The nanobody in this tutorial covers a mixed surface of a Bacteroides protein containing a YopT-type C58 peptidase domain: an acidic loop, neighboring strands and nearby helices. Every structure and outcome here reflects a computer model's picture of the interface, not an experiment.

Target: MDEKLLPYFENVNDGGEQSKYLKEFGNEETQGGICLHLSITWLYLWHNSTNKAPNTIWQEMKTPTLIQQIASNQRSYQQYYPNIADNVSLATRNSLHVTGTNAGEIYQITTNALVKSNMLLYVINLEKDHKPVGRHAIAAIATRGRFYLYDPNVGVMSVPMPNMKELIEKIPYIYGKHSLNISQTSVYNIS

Starting nanobody: QVQLVESGGGLVQAGDSLRLSCAASGRTDSIKTMAWFRQAPGKEREFVAAIYWSGGSTYYADSVRGRFTISKDNAKNTVNLRMNSLKSEDTAIYYCAAFVLLGRFSVRNEDVYDYWGQGTQVTVSS

A model of the two together, with the target as the first chain:
Amino acid sequence: MDEKLLPYFENVNDGGEQSKYLKEFGNEETQGGICLHLSITWLYLWHNSTNKAPNTIWQEMKTPTLIQQIASNQRSYQQYYPNIADNVSLATRNSLHVTGTNAGEIYQITTNALVKSNMLLYVINLEKDHKPVGRHAIAAIATRGRFYLYDPNVGVMSVPMPNMKELIEKIPYIYGKHSLNISQTSVYNIS
Amino acid sequence: QVQLVESGGGLVQAGDSLRLSCAASGRTDSIKTMAWFRQAPGKEREFVAAIYWSGGSTYYADSVRGRFTISKDNAKNTVNLRMNSLKSEDTAIYYCAAFVLLGRFSVRNEDVYDYWGQGTQVTVSS
């Protein structure tokens, strides 16, 4: 576990990347795309839970059965890619919907989006030496005075809401360790 | 950190076969994809083949499809490239590469890969 991220995990088991719990998924065009359905599933399970903290939902996502279901959703709904709204609606059986979207600097778009909803889905565009190299999906939940951030490469991090900027600024740090710059971030309001 | 060491290069005749190996060490539990690239003298480095560490899906450049086979051994943390029906245009330095992040990344794009070996020379004489 990256020691600079350790203060942001409420439980030691909240850290770690999801890929070691994956078995088999996708074809070459959908490899790595599972991060979208991991992020959607985290929002869906929390939304349908009763009084659970978002990091406890992350612990449930570590089971082989749920990982297999997420991979199945990825395969079933990849035909609607890159339409984020369709993926959200279909993967959650219309329990959740995209209600807005914006793009920009990740802290600013997060603060603006939280005015409208407490569940957010992000798509970040990654580049190296000013060349596009990939895309990644992460999610956030604001609840009970805390901001929770789920990155499938890291786990679930959280801070008290007044400290939200500190946590959001860790996203460029995480990818910067791999010489990756964030070229654009899109946020999707989820309700 | 991941360290990669290639082996198995050498001088062969056209029509021969050769097997390259790449041993990974360090934080090998983080590897998502491993690949082979090659660079001929005076040419840009080009994609040869890739394999997903989990699941084992494979990808090939058109110029080597049907002749080369990429495979992996998770227990030994190695990836292999079996090269059959070698041609003079296969002469190059062959590089092993590894990638360690979840995300939607193109395995054919060399800029994706975080870690590289030092390369092994393959020379095919006619």
């Amino acid at each position: 576990m990256d020691e600079k991220l350790l203060p942001y995990f409420e439980n030691v088991n909240d850290g770690g990347e999801q890929s070691k719990y994956l078995k088999e998924f996708g074809n070459e065009e959908t490899q790595g795309g599972i991060c979208l359905h991991l992020s959607i599933t985290w929002l869906y399970l929390w939304h349908n839970s009763t009084n659970k903290a978002p990091n406890t939902i992350w612990q449930e996502m570590k089971t082989p059965t749920l990982i297999q279901q997420i991979a199945s959703n990825q395969r079933s709904y990849q035909q609607y890619y890159p339409n984020i709204a369709d993926n959200v609606s279909l993967a959650t059986r219309n329990s959740l919907h995209v209600t807005g979207t914006n793009a920009g600097e990740i802290y600013q778009i997060t603060t603006n989006a939280l005015v409208k909803s407490n569940m957010l889905l992000y798509v970040i565009n990654l580049e190296k030496d000013h060349k596009p190299v990939g895309r990644h999906a992460i999610a956030a939940i604001a609840t009970r005075g805390r901001f929770y951030l789920y990155d499938p490469n890291v786990g679930v991090m959280s801070v008290p809401m007044p400290n939200m900027k500190e946590l959001i600024e860790k996203i460029p740090y995480i990818y910067g360790k791999h010489s990756l710059n964030i070229s654009q971030t899109s946020v999707y309001n989820i309700s | 950190q991941v360290q990669l060491v290639e082996s198995g290069g050498g001088l062969v005749q056209a029509g021969d076969s050769l097997r390259l190996s790449c041993a990974a060490s360090g934080r090998t539990d983080s590897i998502k994809t491993m690949a082979w690239f090659r660079q001929a003298p005076g040419k840009e480095r080009e994609f040869v083949a890739a394999i997903y560490w989990s699941g084992g899906s494979t990808y090939y450049a058109d110029s080597v499809r049907g002749r080369f086979t990429i495979s992996k051994d998770n227990a030994k943390n190695t990836v292999n490239l079996r090269m059959n029906s070698l041609k003079s245009e296969d002469t190059a330095i062959y590089y092993c590469a590894a990638f360690v992040l979840l995300g939607r990344f193109s395995v054919r794009n060399e800029d994706v890969y975080d870690y590289w070996g030092q390369g092994t020379q393959v020379t095919v004489s006619s």

Numbering is sequential along each chain, with no antibody scheme. Replacements are always in the nanobody, and each variant is compared with the baseline, the best design so far.

Q: What happens on changing leucine 102 to isoleucine and phenylalanine 105 to methionine, both in CDR3?

A: Predicted binding is much weaker, so the baseline stays. Leu102 rests against target Ser19 and Pro152, and Phe105 against target Leu126, Val133 and Gly134. The variant cannot be placed reliably, perhaps because these snug contacts depend on shape as well as hydrophobicity.

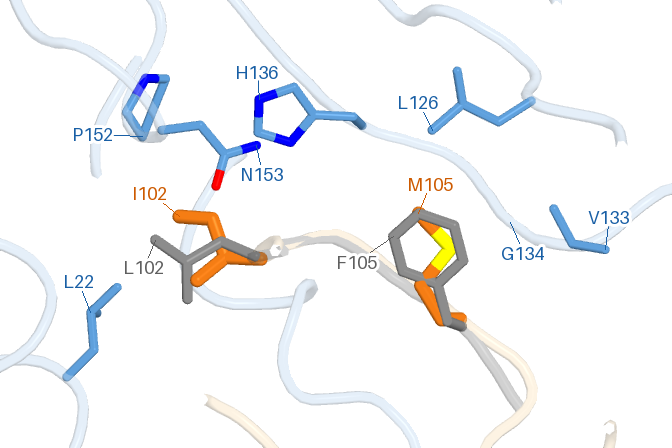
Leucine 102 to isoleucine and phenylalanine 105 to methionine (old side chains gray, new orange), near target Pro152 and Val133 (blue). Dashes in these pictures mark polar contacts in a single prediction; the discussion ignores those that don't recur across predictions.

Q: How about tyrosine 52 to leucine and tyrosine 59 to arginine in CDR2, with tyrosine 113 to glutamate in CDR3?

A: The predicted effect is strongly negative. In the baseline, Tyr52 touches target Gln31, Tyr59 hydrogen-bonds to the backbone of target Glu28, and Tyr113 grazes target Lys128. Despite new charges that look complementary, no dependable binding mode emerges.

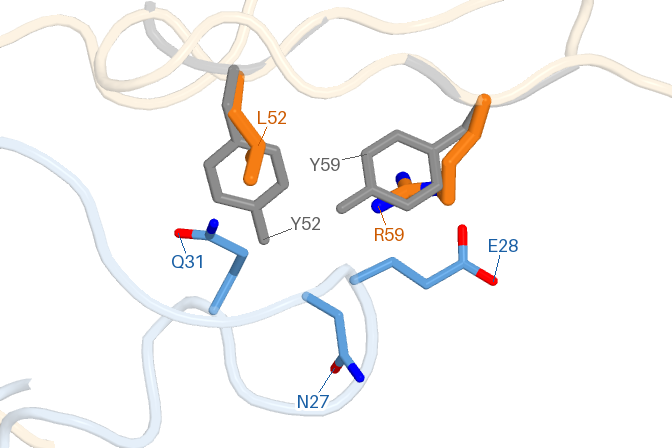
Tyrosine 59 to arginine and tyrosine 52 to leucine, overlaid on the baseline pose near target Glu28 and Gln31.

Q: What do leucine 101 to threonine and tyrosine 113 to tryptophan do in CDR3?

A: They are predicted to destabilize the complex greatly, leaving its arrangement uncertain. Leu101 lies against target Tyr175 and His178, rings that a smaller, polar threonine may cover poorly. The bulkier Trp113 could also be responsible.

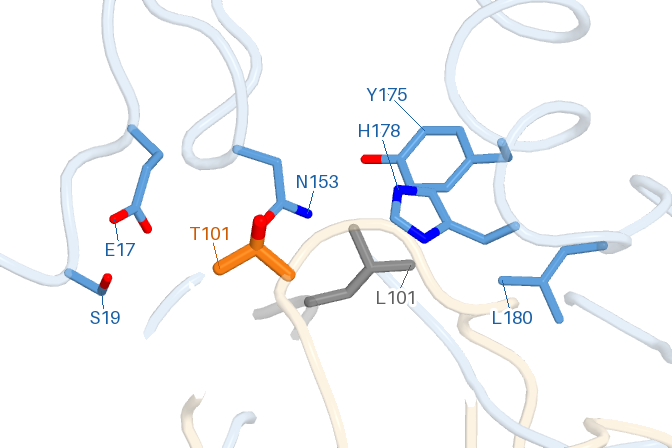
Leucine 101 to threonine, superimposed on the baseline pose beside target Tyr175 and His178.

Q: And tyrosine 52 to histidine with phenylalanine 105 to isoleucine?

A: Predicted affinity is far lower, and the nanobody's position becomes unclear. The side chains meeting target Gln31 and the Leu126/Val133 patch both shrink, so either may lose useful contact.

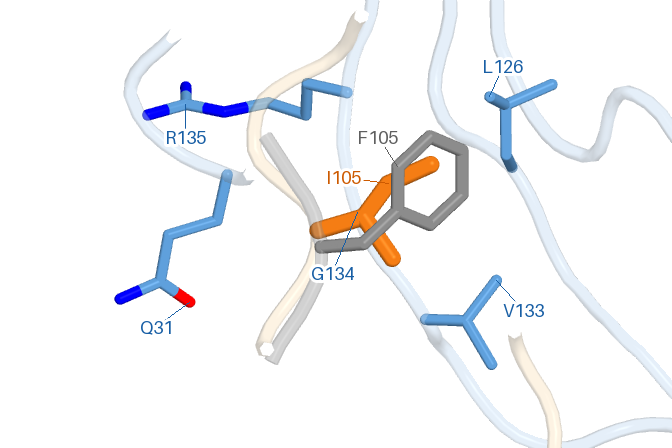
Phenylalanine 105 to isoleucine, near target Leu126, Val133 and Gly134.

Q: What about leucine 102 to alanine alone?

A: This is predicted to be harmful, and no reliable placement results. Leu102 hydrogen-bonds through its backbone to target His136 and Asn153. Alanine keeps that backbone, so the side chain's contact with target Ser19 and Pro152 probably matters too.

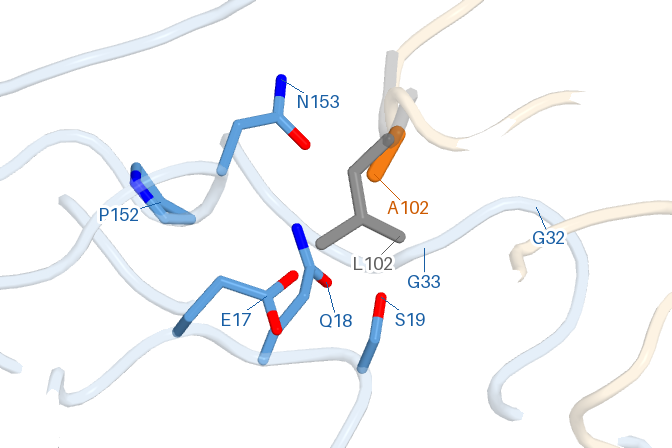
Leucine 102 to alanine, near target Ser19, Pro152 and Asn153.

Q: What follows from serine 30 to phenylalanine in CDR1, tyrosine 59 to tryptophan, and CDR3's arginine 104 to tryptophan and aspartate 111 to asparagine?

A: Predicted binding is stronger, and all four enter the baseline. Arg104 contacted target Glu29 and Arg135. Trp104 keeps the backbone pairing with Arg135 and nestles among target Cys35, Leu36, Val123, His136 and Ala137, a largely nonpolar pocket that plausibly suits its ring.

Phe30 gains contact with target Glu17, and Trp59 shifts from target Glu28 to Asn27, Thr30 and Gln31. Asn111 trades a salt bridge with target Lys131 for a backbone hydrogen bond to target Lys128. The credit cannot be divided among them.

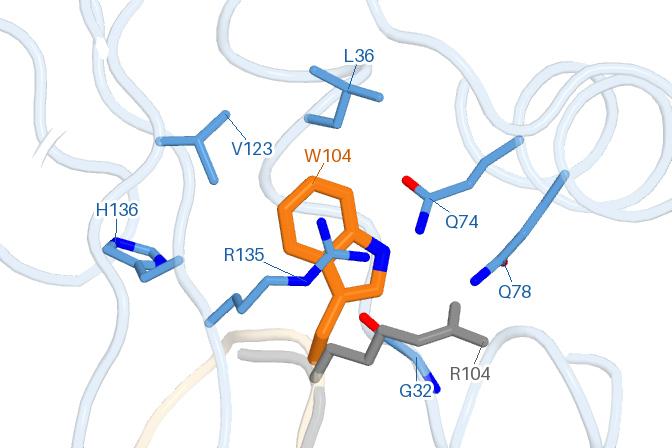
Arginine 104 to tryptophan, among target Leu36, Val123, Arg135 and His136.

Q: Suppose CDR2 takes serine 54 to glycine and serine 57 to glutamate, while CDR3 takes tryptophan 104 to isoleucine and serine 106 to asparagine?

A: The set is predicted to be very harmful, with no settled pose. The serines only brush the target, whereas Trp104 fills a pocket, so losing its ring is the likeliest cause, though unproven.

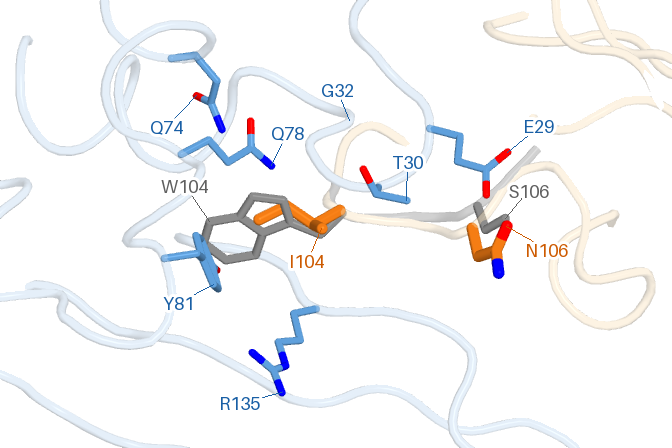
Tryptophan 104 to isoleucine and serine 106 to asparagine, near target Gly32, Tyr81 and Arg135.

Q: How does valine 107 to arginine fare in CDR3?

A: Predicted affinity is higher, and Arg107 is kept. Val107 leaned on target Gln31; Arg107 instead makes a backbone hydrogen bond to target Glu28. Trp59 also bonds to Glu28, while the backbone bonds from Gly103 and Phe105 to the target disappear. Positive charge may suit this acidic loop, although no Arg107 salt bridge appears in this model.

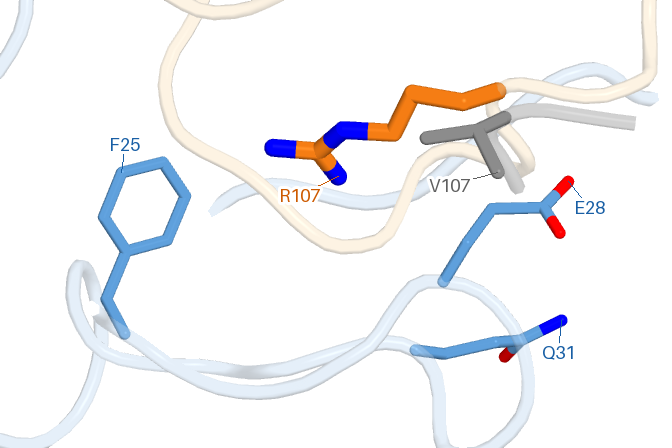
Valine 107 to arginine, beside target Phe25, Glu28 and Gln31.

Q: What comes of aspartate 29 to arginine in CDR1, tyrosine 52 to leucine and phenylalanine 105 to tryptophan?

A: The combination is predicted to be harmless but no real gain, so it is dropped. Arg29 retains the backbone bond to target Ser19, and Trp105 covers the same hydrophobic patch as Phe105. Leu52 still touches target Glu24 but loses tyrosine's hydrogen bond to target Gly26. Ser106 gains a backbone bond to target Val133, so small gains and losses may cancel.

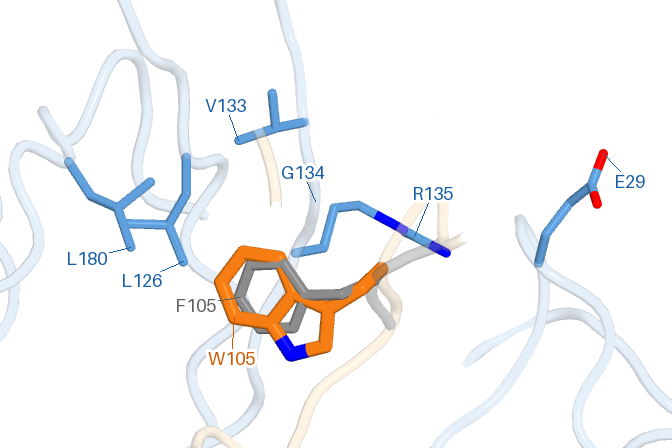
Phenylalanine 105 to tryptophan, near target Leu126, Val133 and Leu180.

Q: What if CDR3 takes leucine 102 to phenylalanine, arginine 108 to serine and aspartate 114 to tyrosine?

A: Predicted binding is far weaker. Phe102 keeps its backbone bonds and even reaches target Ile34. However, Ser108 loses the salt bridge to target Glu28, and Tyr114 touches target His178 without aspartate's hydrogen bond. Those polar losses may outweigh the added contact.

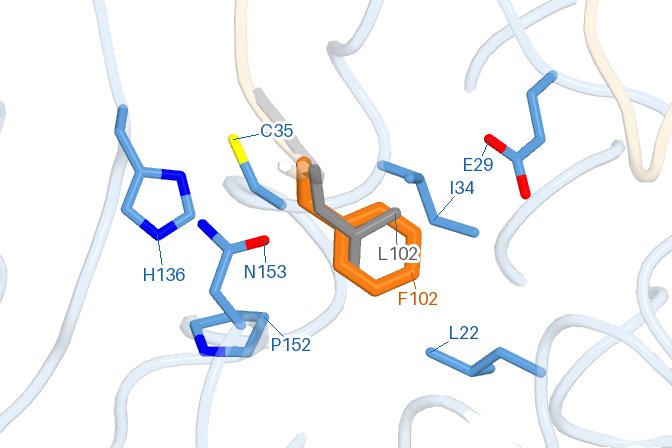
Leucine 102 to phenylalanine, among target Leu22, Ile34 and Pro152.

Q: How do arginine 27 to methionine in CDR1, serine 57 to tyrosine and arginine 107 to histidine compare?

A: Their predicted effect is sharply negative, with no trustworthy placement. Arg27 and Ser57 scarcely reach the target, while Arg107 bonds to target Glu28. Removing positive charge near an acidic surface may contribute.

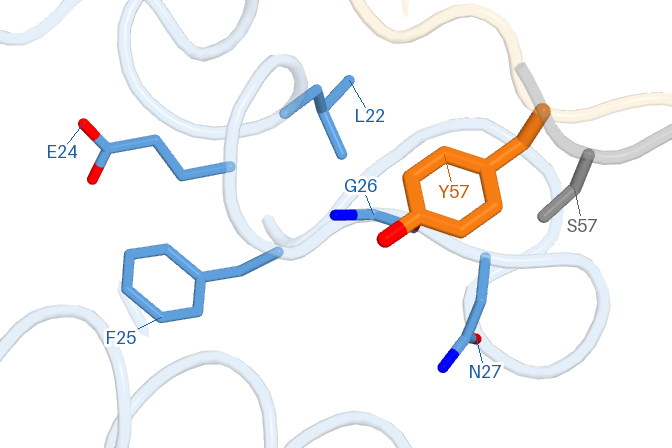
Serine 57 to tyrosine, near target Glu24, Phe25 and Asn27.

Q: And leucine 101 to isoleucine, tryptophan 104 to methionine and arginine 108 to histidine?

A: These are predicted to destabilize the complex severely, and its geometry is unresolved. The contact with target His178, the pocket by target Cys35 and the salt bridge to target Glu28 are all at stake, so no single cause stands out.

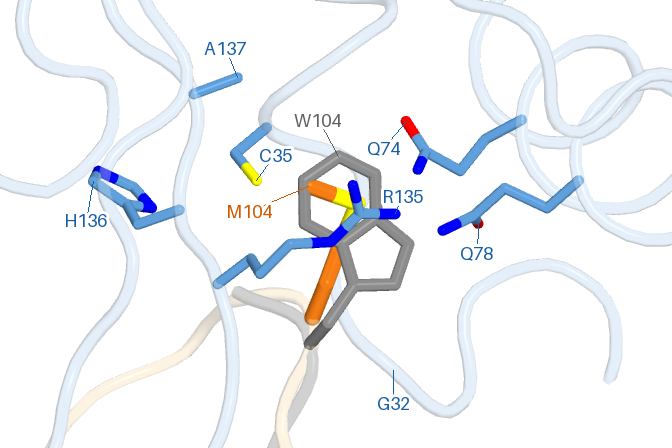
Tryptophan 104 to methionine, near target Cys35, Arg135 and His136.

Q: What about isoleucine 31 to valine in CDR1 with serine 57 to glutamate?

A: The pair is predicted to be helpful and joins the baseline. Their own contacts explain little: Val31 loses a faint touch on target Ser19, and Glu57 skims target Gly26 and Asn27 instead of Glu24. The benefit may be indirect, since Arg27 gains a salt bridge with target Glu17, Phe30 meets target Lys20, and Lys32 bonds to the backbone of target Ser19.

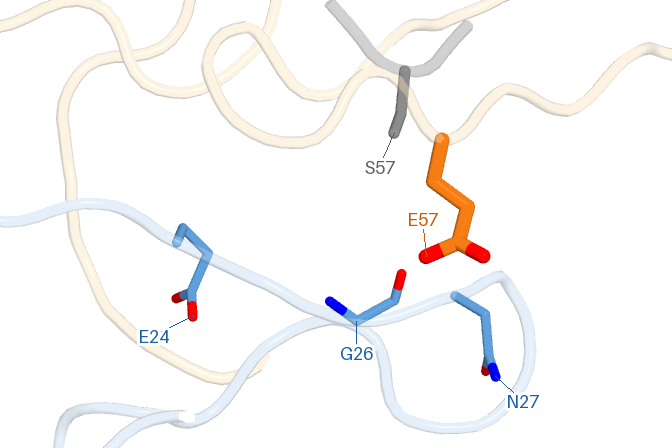
Serine 57 to glutamate, near target Glu24, Gly26 and Asn27.

Q: What results from valine 31 to isoleucine, tryptophan 59 to tyrosine and aspartate 114 to asparagine?

A: Predicted affinity is higher, so all three are carried forward, restoring the starting residues at 31 and 59. Position 31 stays clear of the target, Tyr59 still lies against target Glu28, and Asn114 preserves the hydrogen bond to target His178. Such similar contacts leave the gain unexplained.

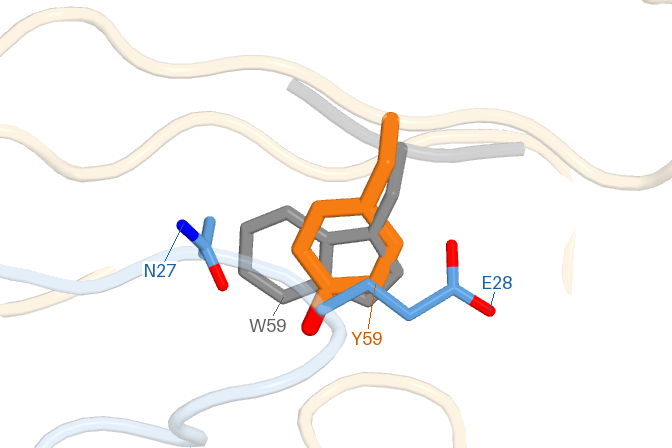
Tryptophan 59 to tyrosine, beside target Asn27 and Glu28.

Q: How about aspartate 29 to serine and lysine 32 to tyrosine in CDR1, plus asparagine 109 to aspartate in CDR3?

A: Predicted binding is much weaker. Lys32 hydrogen-bonds to target Ser19 and Leu22, whereas Tyr32 merely touches Leu22. Ser29 gains bonds to target Glu17 and Ser19, but Phe30 loses target Ser19 and Lys20, and Asp109 makes no lasting contact. Lysine's flexible, charged donor may be hard to replace here.

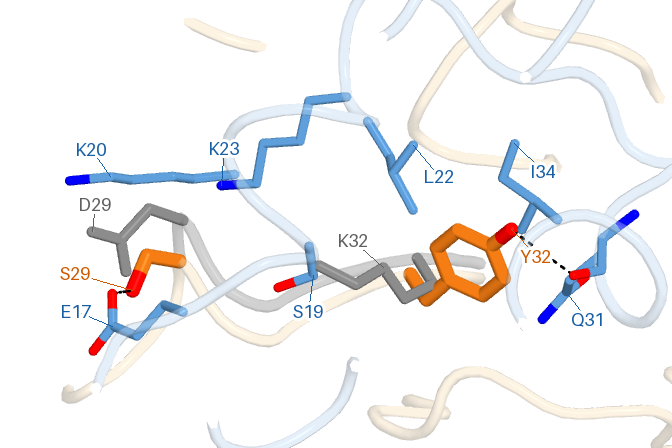
Lysine 32 to tyrosine and aspartate 29 to serine, near target Glu17, Ser19 and Leu22.

Q: What happens with serine 54 to glutamine, tyrosine 59 to lysine, glycine 103 to histidine and asparagine 114 to serine?

A: The predicted effect is heavily negative, and no convincing pose remains. CDR3's Gly103 bonds through its backbone to target Glu24 and Gly33, where histidine may not fit. The other replacements put contacts with target Lys23, Glu28 and His178 at risk.

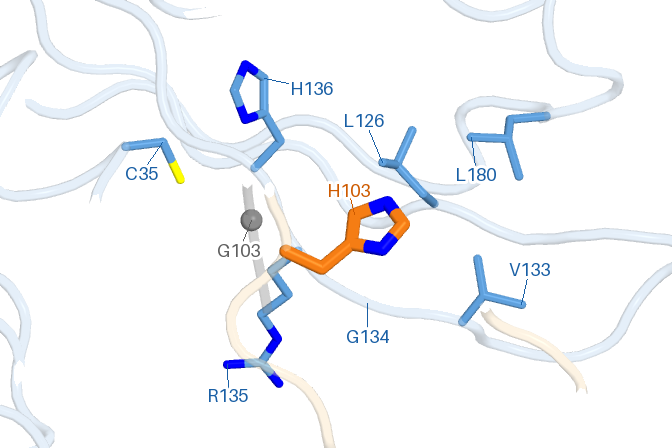
Glycine 103 to histidine, near target Cys35, Arg135 and His136.

Q: What does valine 112 to alanine do in CDR3?

A: It is predicted to be very harmful. Both residues only graze target Val133, yet Lys32, Glu57 and Gly103 lose contacts with target Leu22, Asn27 and Glu24, respectively. Valine may therefore support the binding loop's shape.

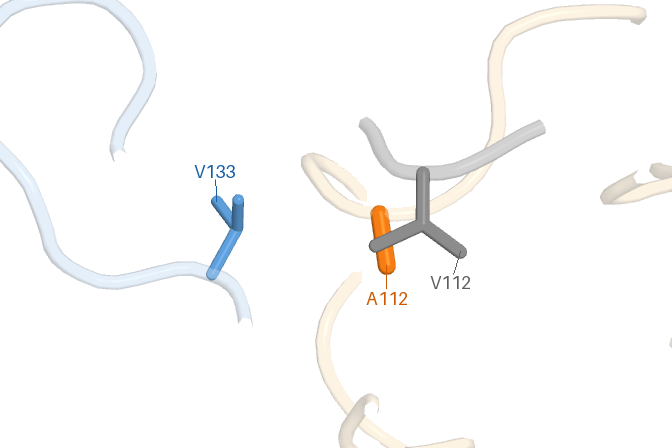
Valine 112 to alanine, beside target Val133.

The best design is the baseline carrying Phe30, Glu57, Trp104, Arg107, Asn111 and Asn114. Its predicted binding is far stronger than the starting nanobody's, and its interface is confidently modelled.

Final nanobody: QVQLVESGGGLVQAGDSLRLSCAASGRTDFIKTMAWFRQAPGKEREFVAAIYWSGGETYYADSVRGRFTISKDNAKNTVNLRMNSLKSEDTAIYYCAAFVLLGWFSRRNENVYNYWGQGTQVTVSS

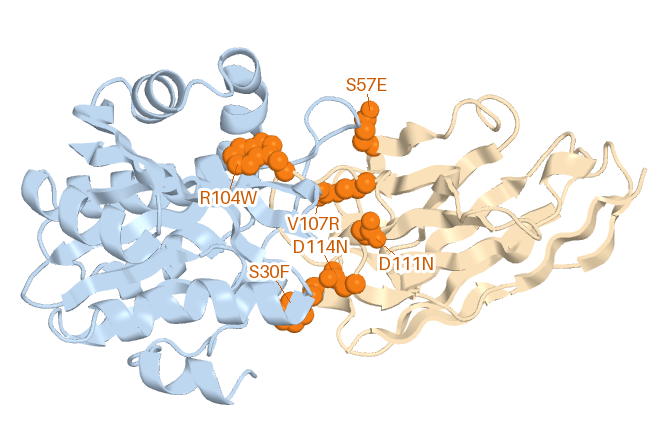
The final complex, with the target pale blue, the nanobody pale orange and the side chains differing from the start as orange spheres.

The predictions favor a hydrophobic CDR3 core: Leu101 against target Tyr175 and His178, Leu102 against target Leu22 and Pro152, a compact Gly103, Trp104 in the pocket by target Cys35 and His136, and a large aromatic at 105 over target Leu126 and Val133. Around it, they favor Arg107 and Arg108 forming salt bridges with target Glu24 and Glu28, Lys32 bonding to target Ser19, and a hydrogen-bonding side chain at 114 facing target His178.

The clearest things to avoid are alanines at 102 and 112, each tested alone. Shrinking the core aromatics or removing the positive charges also looks unfavorable, though that evidence comes from combined replacements.